Ranking antibody variants against ribosomal protein bS6

The target is small ribosomal subunit protein bS6 from Chloroflexota.

Target sequence, whose residues carry no prefix: MRQYELILILQPDLDEETRSGVIERVNTMIIESGGEIIKTDIWGTRQLAYEIQDFREGFYIYMEVSLSPASSTDFSQNLRYIEPIIRYMLIKED

Starting antibody Fv, with heavy (H:) and light (L:) chains each numbered sequentially: VH: EVQLVQSGAEVKKPGESLKISCKGSGYTFAIYYVGWVRQMPGKGLEWMGMIVEEVALVYYSEKFKVQVTISADKSISTAYLQWSSLKASDTAMYYCARVKNLRVMALLYWGQGTLVTVSS VL: DIVMTQTPLSLSVTPGQPASISCRSSQSLVNDDGYNKLHWYLQKPGQSPQLLIYEGSNRASGVPDRFSGSGSGTDFTLKISRVEAEDVGVYYCMQALEIPFTFGQGTKVEIK

Structure prediction before any mutation:
Amino acid sequence: MRQYELILILQPDLDEETRSGVIERVNTMIIESGGEIIKTDIWGTRQLAYEIQDFREGFYIYMEVSLSPASSTDFSQNLRYIEPIIRYMLIKED
Amino acid sequence: EVQLVQSGAEVKKPGESLKISCKGSGYTFAIYYVGWVRQMPGKGLEWMGMIVEEVALVYYSEKFKVQVTISADKSISTAYLQWSSLKASDTAMYYCARVKNLRVMALLYWGQGTLVTVSS
Amino acid sequence: DIVMTQTPLSLSVTPGQPASISCRSSQSLVNDDGYNKLHWYLQKPGQSPQLLIYEGSNRASGVPDRFSGSGSGTDFTLKISRVEAEDVGVYYCMQALEIPFTFGQGTKVEIK
Repeated sequence: MRQYELILILQPDLDEETRSGVIERVNTMIIESGGEIIKTDIWGTRQLAYEIQDFREGFYIYMEVSLSPASSTDFSQNLRYIEPIIRYMLIKED
Repeated sequence: EVQLVQSGAEVKKPGESLKISCKGSGYTFAIYYVGWVRQMPGKGLEWMGMIVEEVALVYYSEKFKVQVTISADKSISTAYLQWSSLKASDTAMYYCARVKNLRVMALLYWGQGTLVTVSS
Repeated sequence: DIVMTQTPLSLSVTPGQPASISCRSSQSLVNDDGYNKLHWYLQKPGQSPQLLIYEGSNRASGVPDRFSGSGSGTDFTLKISRVEAEDVGVYYCMQALEIPFTFGQGTKVEIK
């Protein structure tokens, strides 16, 4: 098991129910892979330094998670199928 | 091995535009914050803002927010600091610096500085 | 903005003697995880700043062990156990708890 930092950028204009559902889906993916959610910080809507998918703002969520190195690739790939997520970054900690 | 190399010294007149650069090497450029720090002649350090390119996240000190633009281009591993209209009060040394990591946010690797002189 | 206040602003030290620099913040720098978001830098004459101490007490790689950091919350201290000629320059503390990050005024250290 390794520690990772995860940044998620969601579409800016989601209702709260949809946004919460995305977070719950990500949490479930982590737990079902045998991982753990260490910390979740909601950073909220922010201006993007450049457009992503024609959005000029994004809703930012910061997480610290524990994943096995073997499952981190599948987890990262599966994030691409969550449509409201317009960008993510998974950074391995030392 | 990690290096930040800044563009050379600039001598400009008030009202001119300027874009200075900070090229990173020896690391994955896009996933680290690069910050900009100003030092006016004979003065201390001032944090101006920072950018992490991969997630399009930029922060500014409110003092500098309308005066400069911070940007980056991961394809050439370069961060930029840009003025649309320089003032004499912009005369300073400008440093770029890469953070240690997202959690710590200490400025670990520093460029050599770019001296900007704005005078008529 | 978090205000950072350094004392003294100038310090003359006999070689081989200790030096101590104080940094006080206008609010606690402890984050939710218990880390002190306070860092120390040295700018030697004519050089770029360099990181000495991060998160209050951790020495950056390559920094001699005569440098130590201590303190928590609002009061932080940088100590040099035996000052050497190469330690001259301006020392800055910086908070990285909140945007904008802010530096202290600097402490100039000279050899007497």

All structures and effects here come from computation, and none has been measured by experiment.

Problem. What does H:V58->I, one extra carbon in CDR-H2, do to the starting design?

Solution. The mutant scores level with the start, which remains the incumbent. Both side chains rest against A49, and the added carbon finds no new partner.

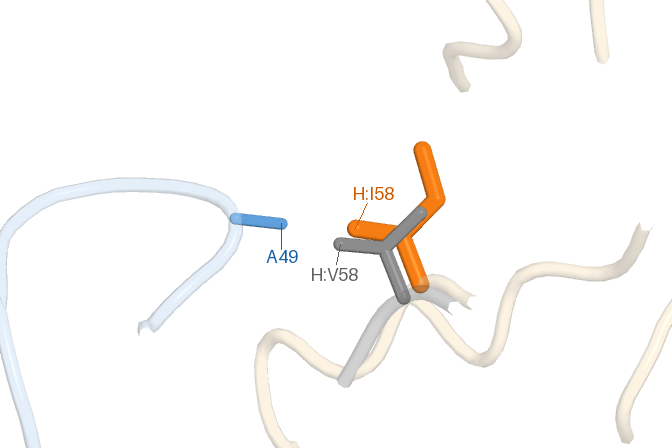
H:V58->I beside A49, with the old side chain gray, the new one orange and target residues blue. The close-ups each come from a single predicted structure, whose polar contacts are dashed; the description keeps to bonds found in a majority of the models.

Problem. How does H:E53->L, trading a charge for a hydrophobic group in CDR-H2, fare?

Solution. It scores below the incumbent and is dropped. The backbone hydrogen bond to Y50 survives, so the contacts do not explain the decline.

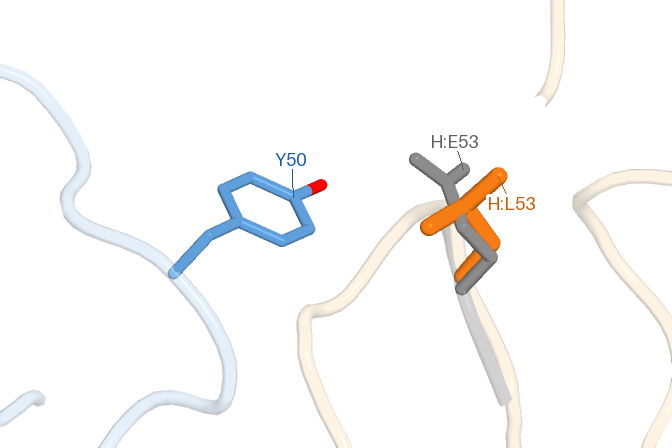
H:E53->L beside the target's Y50.

Problem. What follows from shortening a CDR-H2 side chain with H:L57->V?

Solution. The modelled interface deteriorates sharply, and leucine stays. H:L57 lies against the aromatic rings of W43 and Y60, whereas the mutant cannot be placed reliably on the target. Valine may be too short to reach those rings.

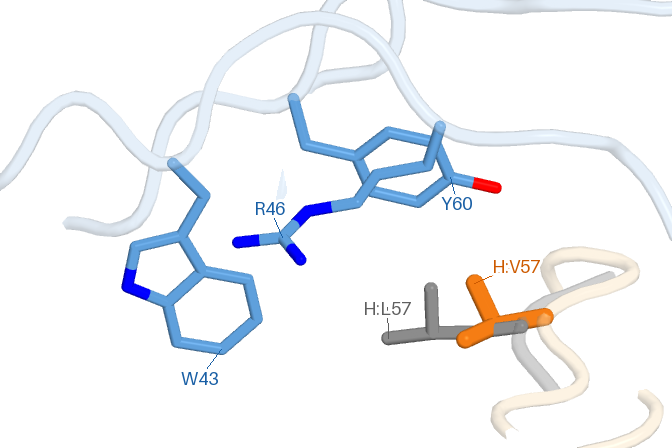
H:L57->V with the target's W43, R46 and Y60.

Problem. What happens when H:I31->N puts a small amide in CDR-H1?

Solution. This mutant scores far above the incumbent and replaces it. Isoleucine touches M89; asparagine touches both M89 and I91, while H:L102 gives up its own contact with I91. A polar group may suit this spot because it can lie against these residues while still interacting with water.

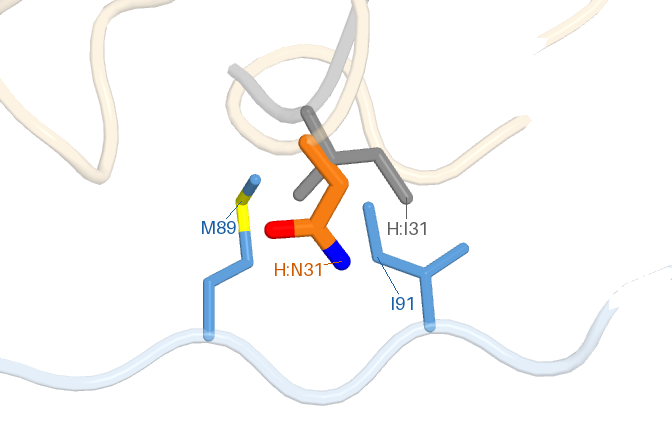
H:I31->N with the target's M89 and I91.

Problem. Does moving a methyl branch in CDR-H3, with H:L102->I, matter?

Solution. The modelled interface improves, and the mutation is carried forward. In the incumbent, leucine contacts E5, I7 and Y62, and its backbone hydrogen-bonds to E5. Isoleucine keeps all this and adds W43, suggesting a closer fit to the aromatic surface. The gain comes even though framework residue H:K74 now sits near R87, another positive charge.

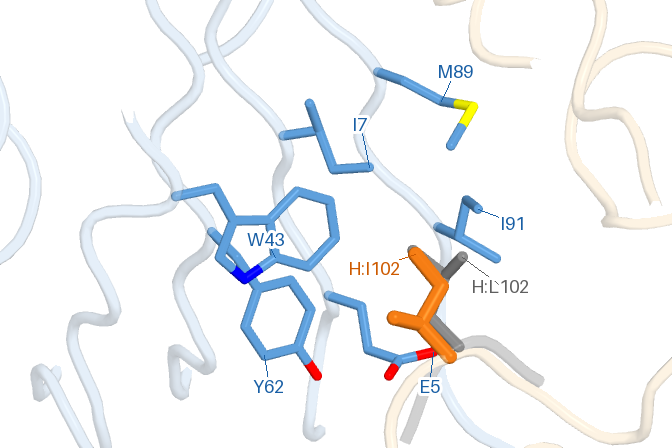
H:L102->I among the target's E5, I7, W43 and Y62.

Problem. H:E54->D keeps the charge on a shorter CDR-H2 side chain. What is the effect?

Solution. The mutant scores below the incumbent and is set aside. Backbone hydrogen bonds to Y50 and R87 persist, but the contact with M89 disappears, as does the salt bridge from H:R103 to E93. Aspartate probably lacks the reach, though either loss could contribute.

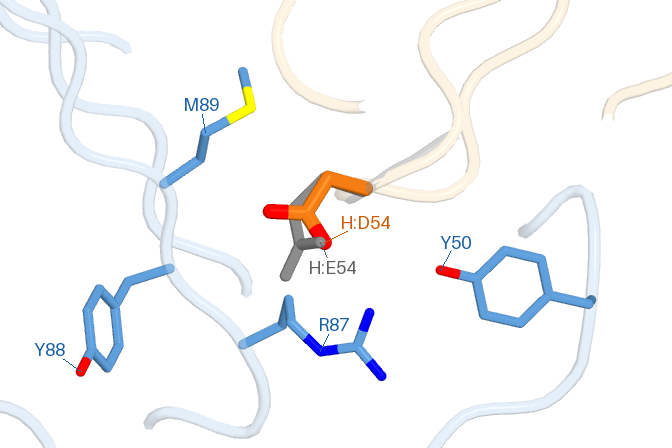
H:E54->D with the target's Y50, R87 and M89.

Problem. How does CDR-H1 respond to a large aromatic ring, H:N31->W?

Solution. The modelled interface deteriorates, so asparagine stays. Tryptophan meets the same M89 and I91, leaving no lost contact to blame. Like isoleucine, it may be too hydrophobic for this position.

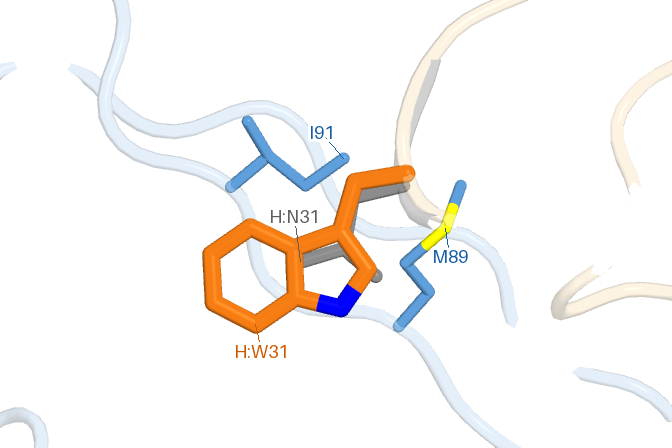
H:N31->W with the target's M89 and I91.

Problem. And what of a long, positive side chain there, H:N31->R?

Solution. It scores about even with the incumbent, which is retained. Arginine also lies against M89 and I91, and H:K74 is no longer close to R87. Taken together, the variants suggest that polarity matters more than size at H:31.

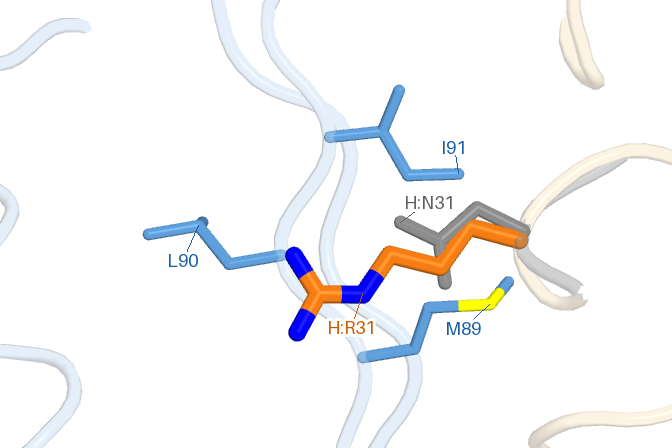
H:N31->R with the target's M89, L90 and I91.

Problem. What if H:E54->Q removes the charge but preserves the length?

Solution. The modelled interface holds steady, and the incumbent stands. Glutamine keeps the M89 contact and the backbone hydrogen bond to R87. It loses the bond to Y50 but forms one to the backbone of Y88, while H:E53 settles against Y50. Set beside aspartate, this suggests that reach counts for more than charge.

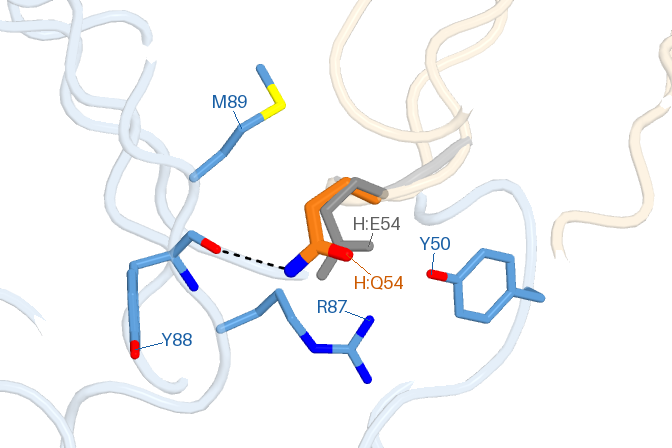
H:E54->Q with the target's Y50, R87, Y88 and M89.

Problem. Where does H:V52->L, a longer hydrophobic side chain in CDR-H2, rank?

Solution. It scores above the incumbent and takes its place. Either residue contacts M89, but the neighbours shift: H:V55 now nestles against Y60, and H:L57 loses a contact with R46. The larger side chain may seat the loop better on the target's strands.

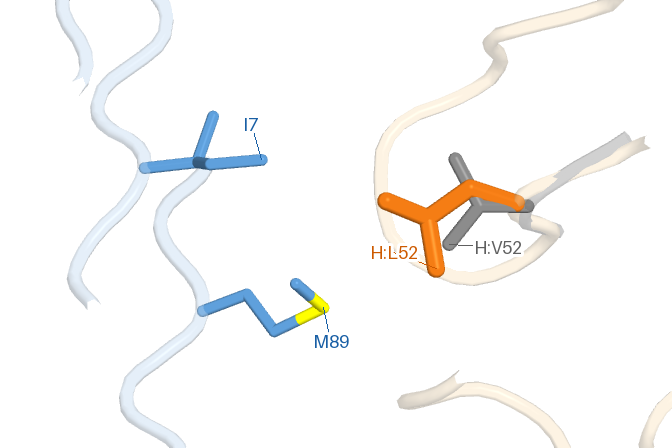
H:V52->L with the target's I7 and M89.

Problem. What comes of exchanging one positive residue for another in CDR-H3, H:K100->R?

Solution. The mutant scores much the same and is not adopted. Lysine only grazes D94, and arginine has no consistent partner on the target, so there seems to be little at stake.

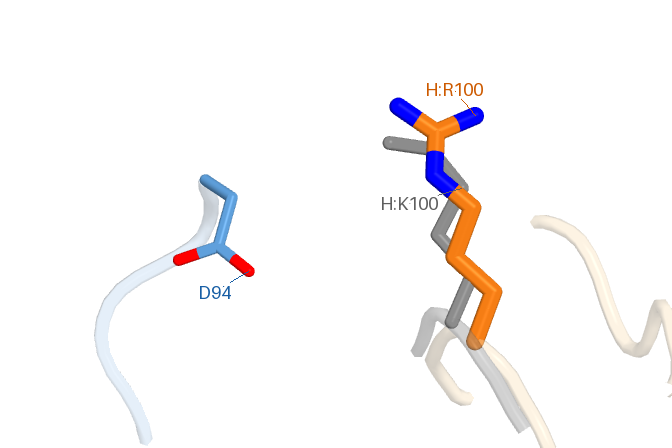
H:K100->R near the target's D94.

Problem. Next door, H:N101->L replaces an amide with hydrocarbon. How does it compare?

Solution. The modelled interface is neither better nor worse, and asparagine is kept. Leucine retains the contact with E5 and adds E93. Hydrocarbon laid against acidic residues presumably earns little.

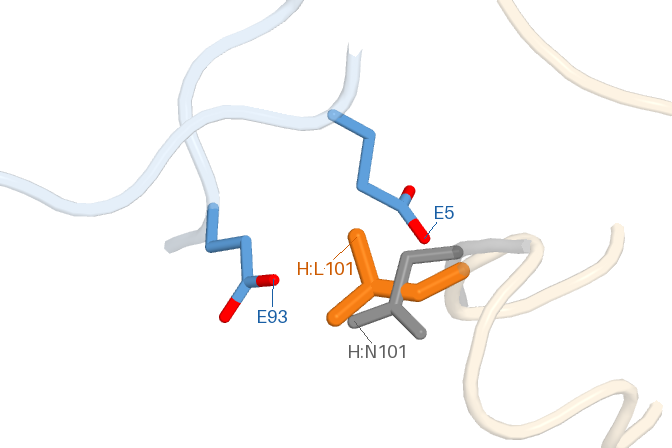
H:N101->L with the target's E5 and E93.

Problem. What does an acidic side chain in CDR-H2, H:Y59->E, bring?

Solution. The mutant roughly ties with the incumbent, which stays. Tyrosine's hydrogen bond to R46 becomes a salt bridge, and H:L57 touches R46 again, while L:D33 in CDR-L1 comes near the likewise negative E64. These changes may cancel, or the pairing with R46 may simply count for little.

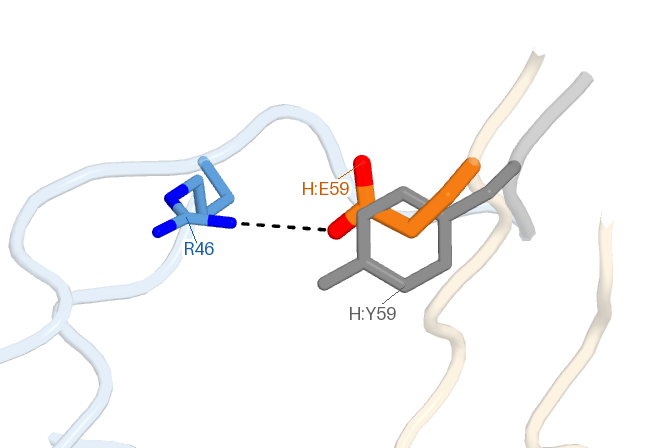
H:Y59->E beside the target's R46.

Problem. How about the opposite charge, H:Y59->R?

Solution. This too scores level, leaving the incumbent in place. The hydrogen bond gives way to a positive charge near R46, with no evident penalty. Since either charge is tolerated, the pairing probably matters little, perhaps because water screens it.

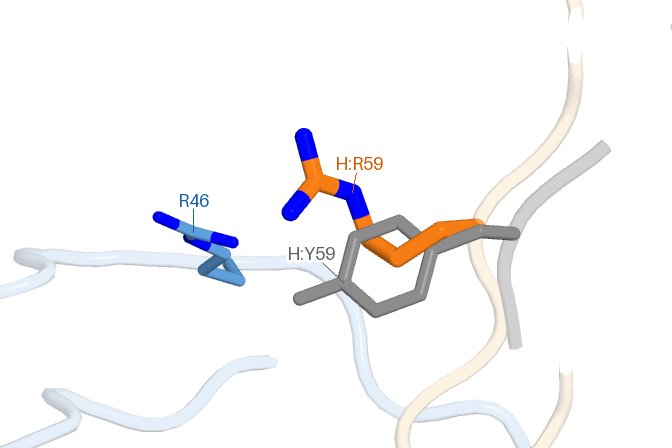
H:Y59->R beside the target's R46.

Problem. What does H:N101->Y, an aromatic ring with a hydroxyl, do in CDR-H3?

Solution. The modelled interface rates about the same, and the mutation is not kept. Tyrosine leaves E5 to lie against E93 and hydrogen-bond to the backbone of D94. Those residues end the target chain, where flexibility may make contacts less valuable.

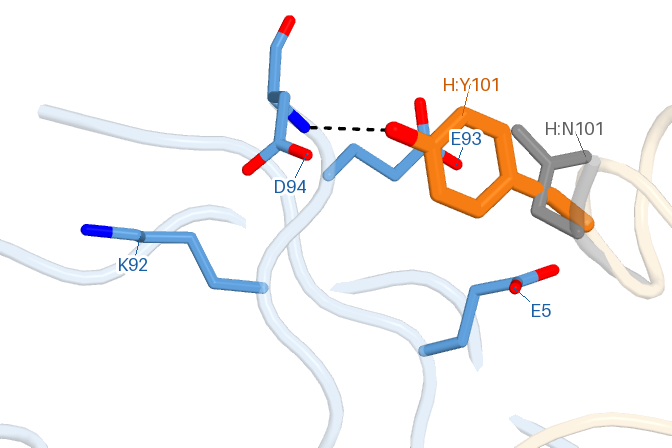
H:N101->Y with the target's E5, E93 and D94.

Problem. What happens when H:Y32->G removes a CDR-H1 side chain?

Solution. The mutant scores far below the incumbent and is discarded. Tyrosine rests on I91, whereas glycine makes no lasting contact. H:N31 also loses M89, and a new contact between H:E53 and Y50 does not compensate. The ring probably both covers I91 and helps hold the loop in shape.

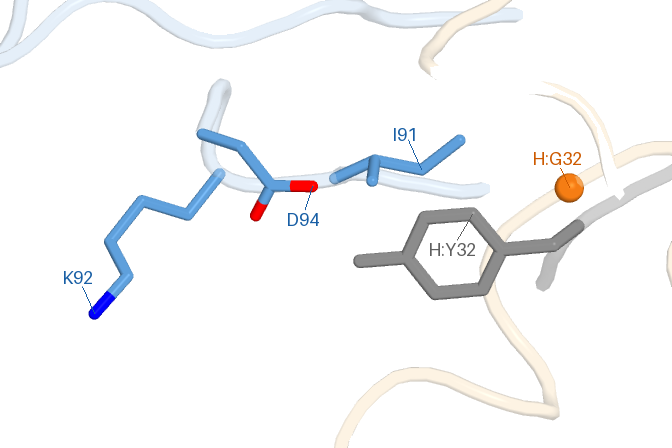
H:Y32->G with the target's I91, K92 and D94.

The best design of the series carries H:I31->N/H:V52->L/H:L102->I. It scores far above the start, and its interface is predicted with confidence.

Its sequence: VH: EVQLVQSGAEVKKPGESLKISCKGSGYTFANYYVGWVRQMPGKGLEWMGMILEEVALVYYSEKFKVQVTISADKSISTAYLQWSSLKASDTAMYYCARVKNIRVMALLYWGQGTLVTVSS VL: DIVMTQTPLSLSVTPGQPASISCRSSQSLVNDDGYNKLHWYLQKPGQSPQLLIYEGSNRASGVPDRFSGSGSGTDFTLKISRVEAEDVGVYYCMQALEIPFTFGQGTKVEIK

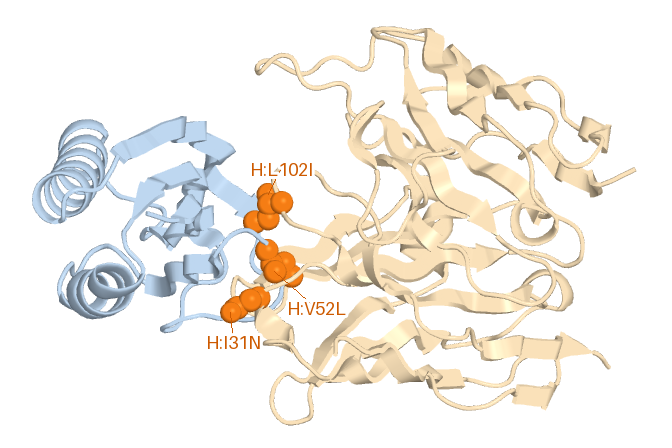
The whole final complex, with the target pale blue, the binder pale orange and the side chains of H:I31->N/H:V52->L/H:L102->I as orange spheres.

What, then, does this target want? The predictions favor well-fitted hydrophobic side chains over the strand surface formed by I7, I9, W43, Y60, Y62, M89 and I91. They prefer leucine to valine at H:52 and H:57, isoleucine to leucine at H:102, and a retained tyrosine at H:32. Around M89 they favor a polar residue at H:31, asparagine or arginine, and the reach of glutamate or glutamine at H:54. Glutamate is preferred to leucine at H:53, for reasons the contacts leave open.

The modelled interface also includes H:V55 on the hydrophobic surface, a backbone pairing of H:A56 with A49, and salt bridges from H:R98 to D94, H:R103 to E93 and L:D33 to K39, though no mutant tests these directly. H:58, H:59, H:100 and H:101 accept the substitutions tried without benefit, even where a salt bridge or hydrogen bond appears. The predictions argue against isoleucine or tryptophan at H:31, against shortening H:54 and, strongly, against cutting back H:L57 or H:Y32.